The site on this Sel1 repeat protein from Enterobacteriaceae mixes nonpolar helical surface with charged side chains of both signs and loops that expose backbone groups. A binder has to cover the greasy parts without stranding polar groups away from water.

Target sequence: MKYLFLFLLVFTSGAAVATEPGSQYQQQAEAGDRRAQYYLADTWVSSGDYQKAEYWAQKAAAQGDGDALALLAQLKIRNPQQADYPQARQLAEKAVEAGSKSGEIVLARVLVNRQAGATDVAHAITLLQDAARDSESDAAVDAQMLLGLIYASGVHGPEDDVKASEYFKGSSSLSRTAMPNTGPG

The binder is a nanobody, starting from: EVQLVESGGGLVQPGGSLTLSCAASGFDFRYYIMAWYRQAPGKKRELVAGIISKAFTNYADSVKGRFTISRDNAKNSVYLQMNSLRAEDTAVYYCAALDLFMPELSKYQYWGQGTLVTVSS

Structure prediction before any mutation:
Amino acid sequence: MKYLFLFLLVFTSGAAVATEPGSQYQQQAEAGDRRAQYYLADTWVSSGDYQKAEYWAQKAAAQGDGDALALLAQLKIRNPQQADYPQARQLAEKAVEAGSKSGEIVLARVLVNRQAGATDVAHAITLLQDAARDSESDAAVDAQMLLGLIYASGVHGPEDDVKASEYFKGSSSLSRTAMPNTGPG
Amino acid sequence: EVQLVESGGGLVQPGGSLTLSCAASGFDFRYYIMAWYRQAPGKKRELVAGIISKAFTNYADSVKGRFTISRDNAKNSVYLQMNSLRAEDTAVYYCAALDLFMPELSKYQYWGQGTLVTVSS
Repeated sequence: MKYLFLFLLVFTSGAAVATEPGSQYQQQAEAGDRRAQYYLADTWVSSGDYQKAEYWAQKAAAQGDGDALALLAQLKIRNPQQADYPQARQLAEKAVEAGSKSGEIVLARVLVNRQAGATDVAHAITLLQDAARDSESDAAVDAQMLLGLIYASGVHGPEDDVKASEYFKGSSSLSRTAMPNTGPG
Repeated sequence: EVQLVESGGGLVQPGGSLTLSCAASGFDFRYYIMAWYRQAPGKKRELVAGIISKAFTNYADSVKGRFTISRDNAKNSVYLQMNSLRAEDTAVYYCAALDLFMPELSKYQYWGQGTLVTVSS
């Protein structure tokens, strides 16, 4: 079993100790490569430098990158006490229009957030079901987790524990919740 | 304003039982995962139990089979039934609320002030 090695990889990757985050994308991003700009921005998000993340995401988004638009929307709502929900919604809608499944995830989060105004949980479910159809994407994993939470909590109507369990099984990211051991009780 | 108010702590003998309660106000209770954490003297705060709904609960290994978490959305309350208490269960117990749909970039949580549970002979 390789569990000890896996733990070491997680800790070392979280430390960012050897090189600047995303250094493999830097030259291409500076040369204007849209995808390199997005990947560099995403790397800065993982490192917690949201100023650098926003800088590169803005450059990729100016070139029409849907995933960069979704990332910018996500940055607008990352701190609920400082969130700009109108701008996040606008950015997420543009991301969806550009074909981004990550855009569908962020738009759904805005649509279920009561601080963003009147909720639209039915529309959020539709977006999440579309994102979940690409079963091999990271967006599909996130979509299945959020669908599980919607049905488990009953915020859309009566609780549906069967659907919630099915969506949670389809999501390998149950361990990503704020409660690391959250699961069917 | 957001408030989480714990109650039900006290002194109890080993093998005894206690029920902790947490009354929530100032937010939409249905939109939050509810949890109990505890902190013993000189130790880090640790998760005891968490609940999304009756069907979706989670427990620390040290309390499985002895503790039961529950919630009542109509009363905006979460409970921890603690049975077969041991000396190592002595701690301050905290109620916590985590946003149900929180983005991966957000770590926002609400905390209560805590209620002391002492298990001693």

Residues are numbered sequentially along each chain, not by an antibody scheme. All structures and binding outcomes here are computed, and none has been measured. Each step edits the working design, the best binder so far.

Step 1 combines Y31L in CDR1 with S53R in CDR2. Tyr31 rests on target Arg114 and Val155, while Ser53 grazes target Ala152, Glu159 and Asp161. Predicted affinity decreases. In a different pose, Leu31 meets target Val112 and Asn113, and Arg53 forms salt bridges with both acids. These apparently do not repay the rearrangement, and the edits are dropped.

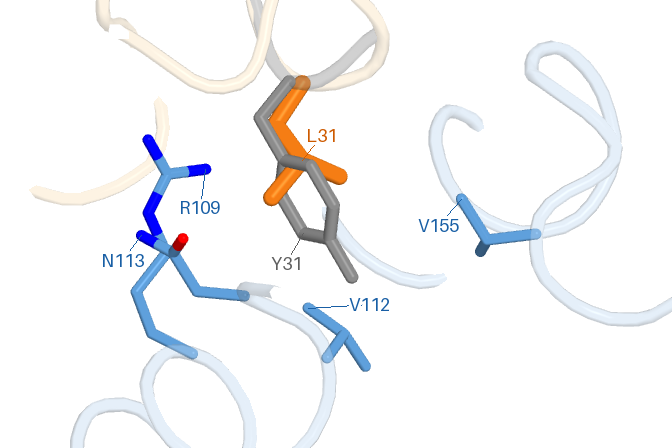
Y31L near target Val112, Asn113 and Val155, with the old binder laid onto the new pose (old side chain gray, new orange, target blue). Each close-up shows one of several predicted models, with close polar atoms joined by dashes; the text counts only contacts that most of the models share.

Step 2 makes S53Y at that lightly engaged serine and P103W in CDR3, where the proline lies against target Ile77. Computed binding goes down sharply. No reliable pose emerges, so crowding by the larger rings is only a guess.

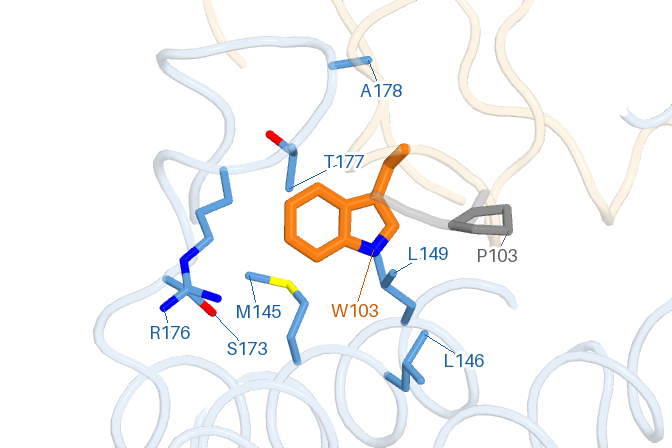
P103W laid onto the earlier pose, near target Leu146, Leu149 and Arg176.

Step 3 pairs D28T with F101Y. Asp28 forms a salt bridge with target Arg114, and Phe101 in CDR3 nestles among target Val112, Leu149, Ile150 and Val155. Predicted affinity decreases. Thr28 loses the bridge, and Tyr101 lies against target Arg109, Val112 and Leu146 in a shifted pose. Either the missing charge or a hydroxyl ill suited to the nonpolar pocket could be responsible.

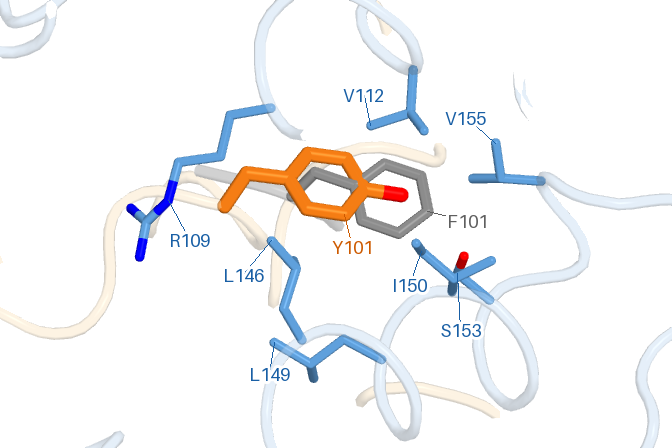
F101Y among target Arg109, Val112, Leu146 and Leu149.

In step 4, Y31R replaces the ring on target Arg114 and Val155, and Y108F alters a CDR3 residue with no steady partner. The result is a large decrease in predicted affinity, and the binder cannot be placed with confidence. Repulsion between binder Arg31 and target Arg114 is plausible but unproven.

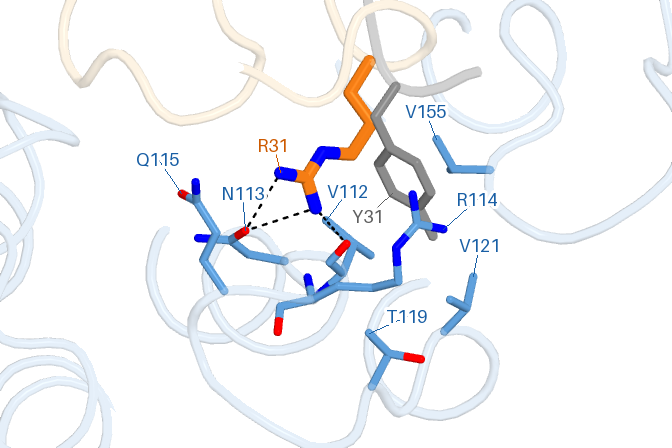
Y31R beside target Asn113, Arg114 and Val155.

Step 5 is I33K alone, at a CDR1 isoleucine that leans on target Met179. Computed binding goes up, and Lys33 enters the working design. The lysine only brushes target Thr182, but the pose shifts and binder Leu105 reaches target Pro80. The benefit may come from this repositioning, since the lysine's own contacts explain little.

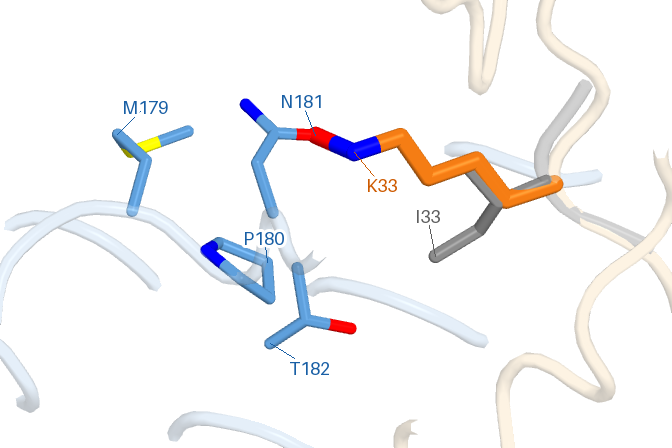
I33K near target Met179 and Thr182.

Step 6, F101Q, puts an amide in place of the ring held by target Val112, Leu149, Ile150 and Val155. Predicted affinity decreases steeply, leaving no dependable pose. This single edit shows how much the position matters: a flexible polar side chain probably cannot fill the hydrophobic pocket as phenylalanine does.

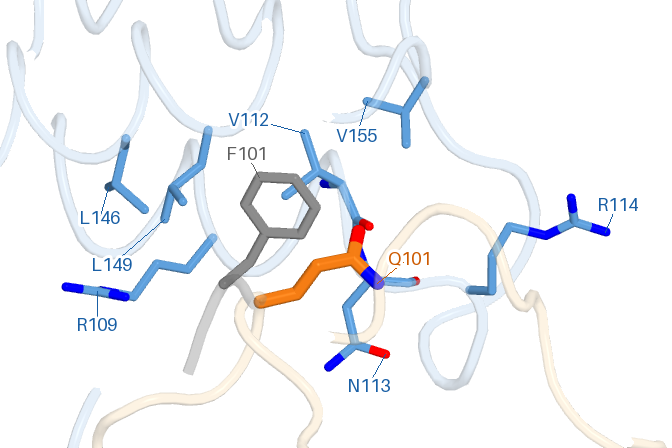
F101Q laid onto the earlier pose, with target Val112, Leu149 and Val155.

Step 7 brings D99G and M102S to CDR3. Asp99 has no stable contact, and Met102 skims target Ile77, Arg109 and Asn113. Predicted affinity increases, so both edits are kept. Gly99 remains unengaged, while the Ser102 backbone hydrogen-bonds to target Arg109. As the pose adjusts, binder Gln109 takes over from Leu105 on target Pro80. Smaller side chains may let the loop settle better, though neither edit can be credited separately.

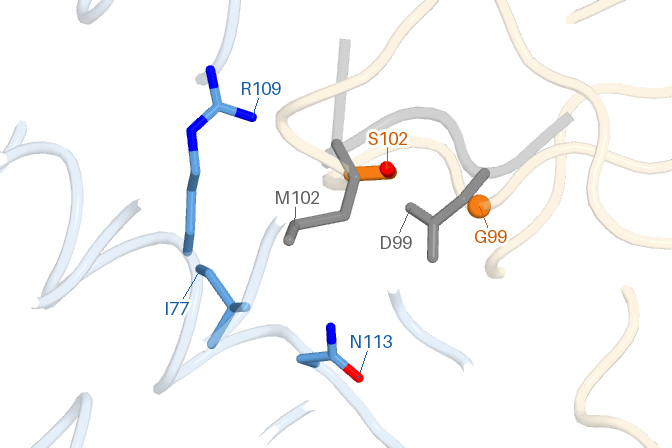
M102S and D99G with target Ile77, Arg109 and Asn113.

Step 8 tries F101M and S102G. Both old residues bond to target Arg109 through their backbones, and Phe101 also occupies the nonpolar pocket. Computed binding goes down by a wide margin. Met101 and Gly102 keep only a faint touch on that arginine, and the shifted binder gains contacts with target Met179, Pro180 and Asn181. Losing the ring while loosening the backbone probably unseats the loop.

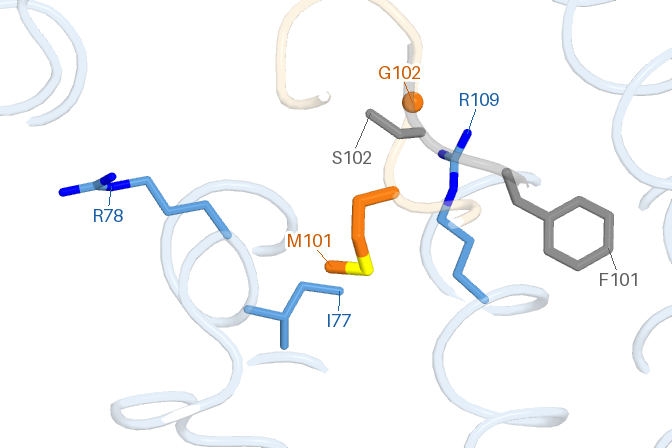
F101M and S102G near target Ile77, Arg78 and Arg109, with the old binder laid onto the new pose.

Step 9 joins R30K to F56L. Arg30 lightly touches target Ser153, Gly154 and Val155, while Phe56 in CDR2 spreads over target Ala152, Asp161, Ala164, Ser165, Phe168 and Thr182. Predicted affinity decreases. Lys30 rests on target Val155, but Leu56 retains only Ala152 and Phe168 of the ring's partners. Reduced coverage of the helical surface is the likelier cause.

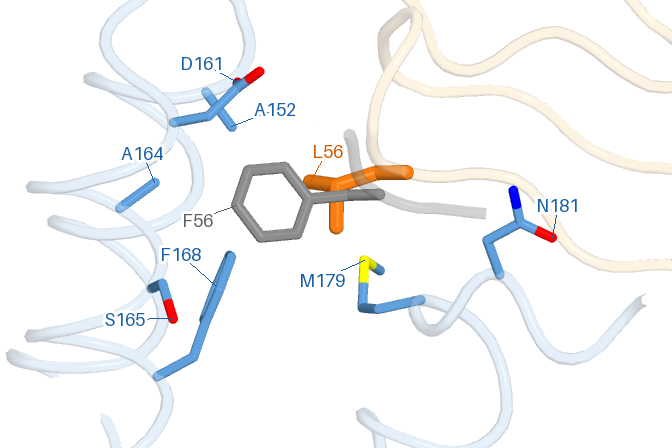
F56L against target Ala152, Asp161, Ala164 and Phe168.

Step 10 repeats R30K, now with Y31N. Tyr31 at this point contacts target Val112, Arg114 and Val155 and hydrogen-bonds to target Thr119. Computed binding goes up, and the pair is carried forward. In a shifted pose, binder Lys30, Asn31 and Ser53 hydrogen-bond to the target backbone at Gly154, Val112 and Ala152, respectively. These bonds seem to outweigh the lost ring, and the result suggests that F56L was the liability in step 9.

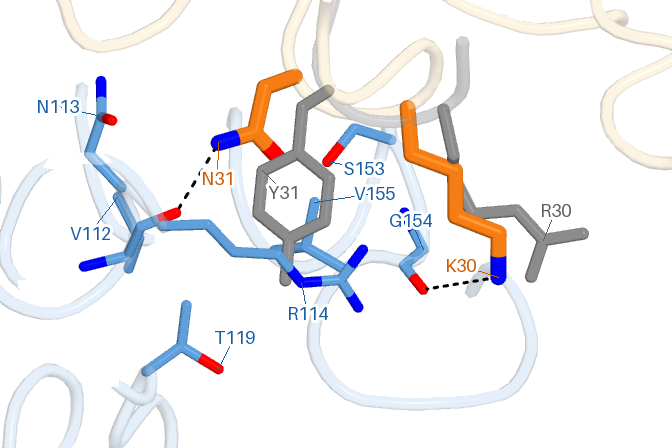
Y31N and R30K with target Val112, Arg114, Thr119 and Gly154.

Step 11 makes L105P, at a CDR3 leucine that now lacks a steady contact. Predicted affinity increases, and the working design takes the proline. Pro105 hardly reaches target Arg176, but binder Tyr108 gains a hydrogen bond to target Arg78 and lies against it and Asn79, while binder Gln109 leaves target Pro80. Proline restricts the backbone and may favor a loop shape that presents the tyrosine.

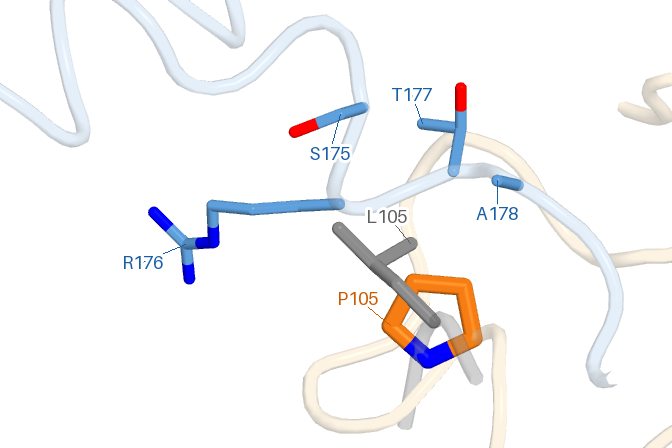
L105P near target Arg176, Thr177 and Ala178.

Step 12 combines A55Q, at an alanine touching target Asp161, with F101V in the nonpolar pocket. Computed binding goes down heavily. Gln55 keeps the alanine's partner. Val101 holds its backbone bond and meets target Val112 and Leu146, but loses Leu149, Ile150 and Val155. Valine is hydrophobic, yet probably too short to span the pocket.

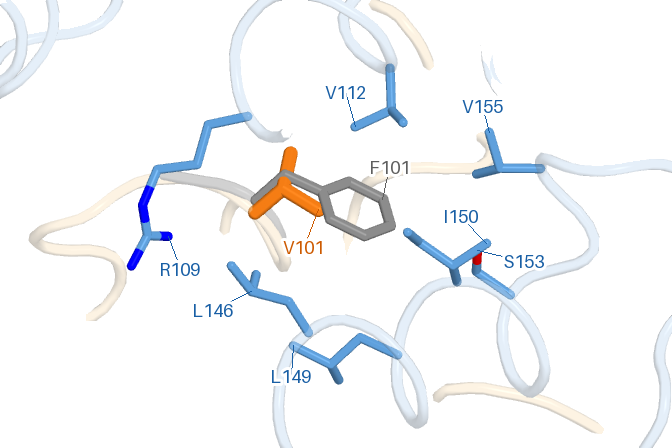
F101V among target Val112, Leu146, Leu149 and Ile150.

Step 13, N31E, replaces the asparagine bonded to the backbone of target Val112. Predicted affinity is about unchanged, and Asn31 stays. Glu31 touches target Asn113 and bonds to the backbone of Arg114. Binder Lys30 loses its bond to target Gly154, while binder Arg45 gains one to target Pro184, so the exchanges may cancel.

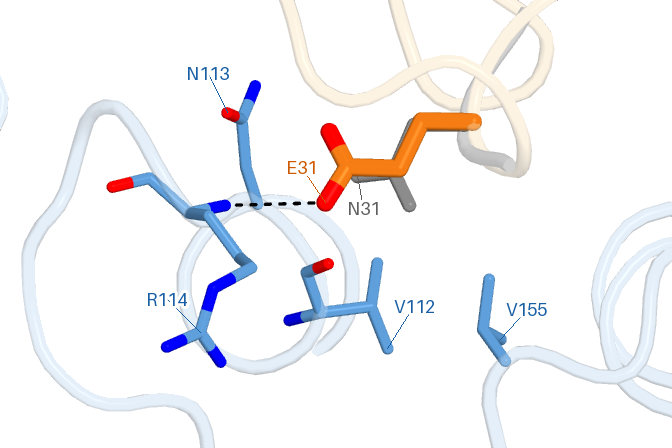
N31E beside target Val112, Asn113 and Arg114.

Step 14 shortens the same backbone-bonded asparagine with N31S. Computed binding holds roughly level, and the edit is not kept. Ser31 merely grazes target Val155, which suggests that the asparagine's hydrogen bond is dispensable.

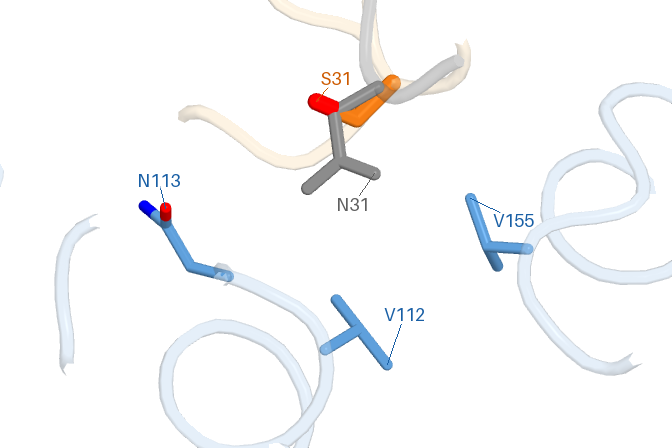
N31S near target Val112, Asn113 and Val155.

Step 15 applies D28T and K30R, at the salt bridge to target Arg114 and the hydrogen bond to target Gly154. Predicted affinity decreases. The pose shifts, and Arg30 bonds to the backbone of target Ser153 and pairs with target Glu159, while Thr28 scarcely meets Arg114. As in step 3, the broken Asp28 bridge is a suspect, though D28T is never tested alone.

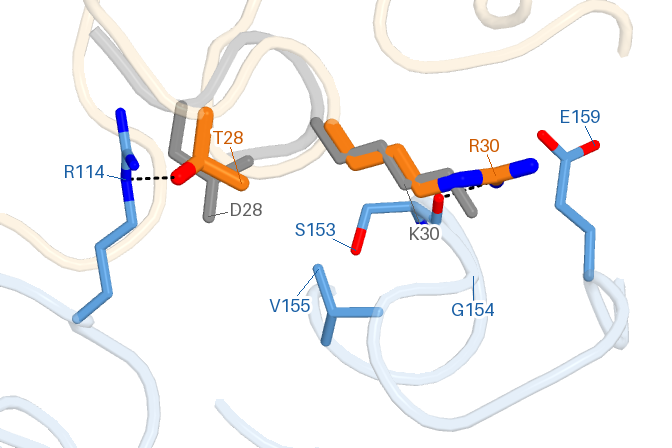
K30R and D28T with target Arg114, Ser153, Gly154 and Glu159.

The best design overall is the one from step 11, carrying R30K, Y31N, I33K, D99G, M102S and L105P. Its predicted affinity is far higher than that of the start, and its interface is modelled with confidence.

Its sequence: EVQLVESGGGLVQPGGSLTLSCAASGFDFKNYKMAWYRQAPGKKRELVAGIISKAFTNYADSVKGRFTISRDNAKNSVYLQMNSLRAEDTAVYYCAALGLFSPEPSKYQYWGQGTLVTVSS

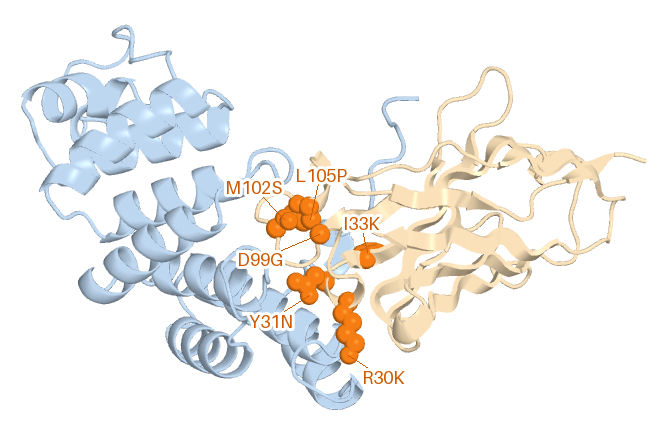
The final complex, with the target pale blue, the binder pale orange and side chains that differ from the start as orange spheres.

The predictions favor a binder built around aromatic anchors: Phe101 in the pocket of target Val112, Leu149, Ile150 and Val155, and probably Phe56 across target Ala152, Ala164 and Phe168. Around these, they favor an acid at binder position 28 facing target Arg114, lysine at 30 reaching the target backbone, and a polar residue at 31, where asparagine, glutamate and serine fare alike. Lysine is preferred to isoleucine at 33.

In CDR3, the preference is for small residues at 99 and 102 and proline at 105, with the loop backbone bonded to target Arg109 and binder Glu104 and Tyr108 engaging target Arg78. The main thing to avoid is replacing binder Phe101, since every variant that does so lowers computed binding. Paired edits also caution against shrinking Phe56, removing the charge of Asp28 or enlarging Ser53, even when the variant gains a salt bridge.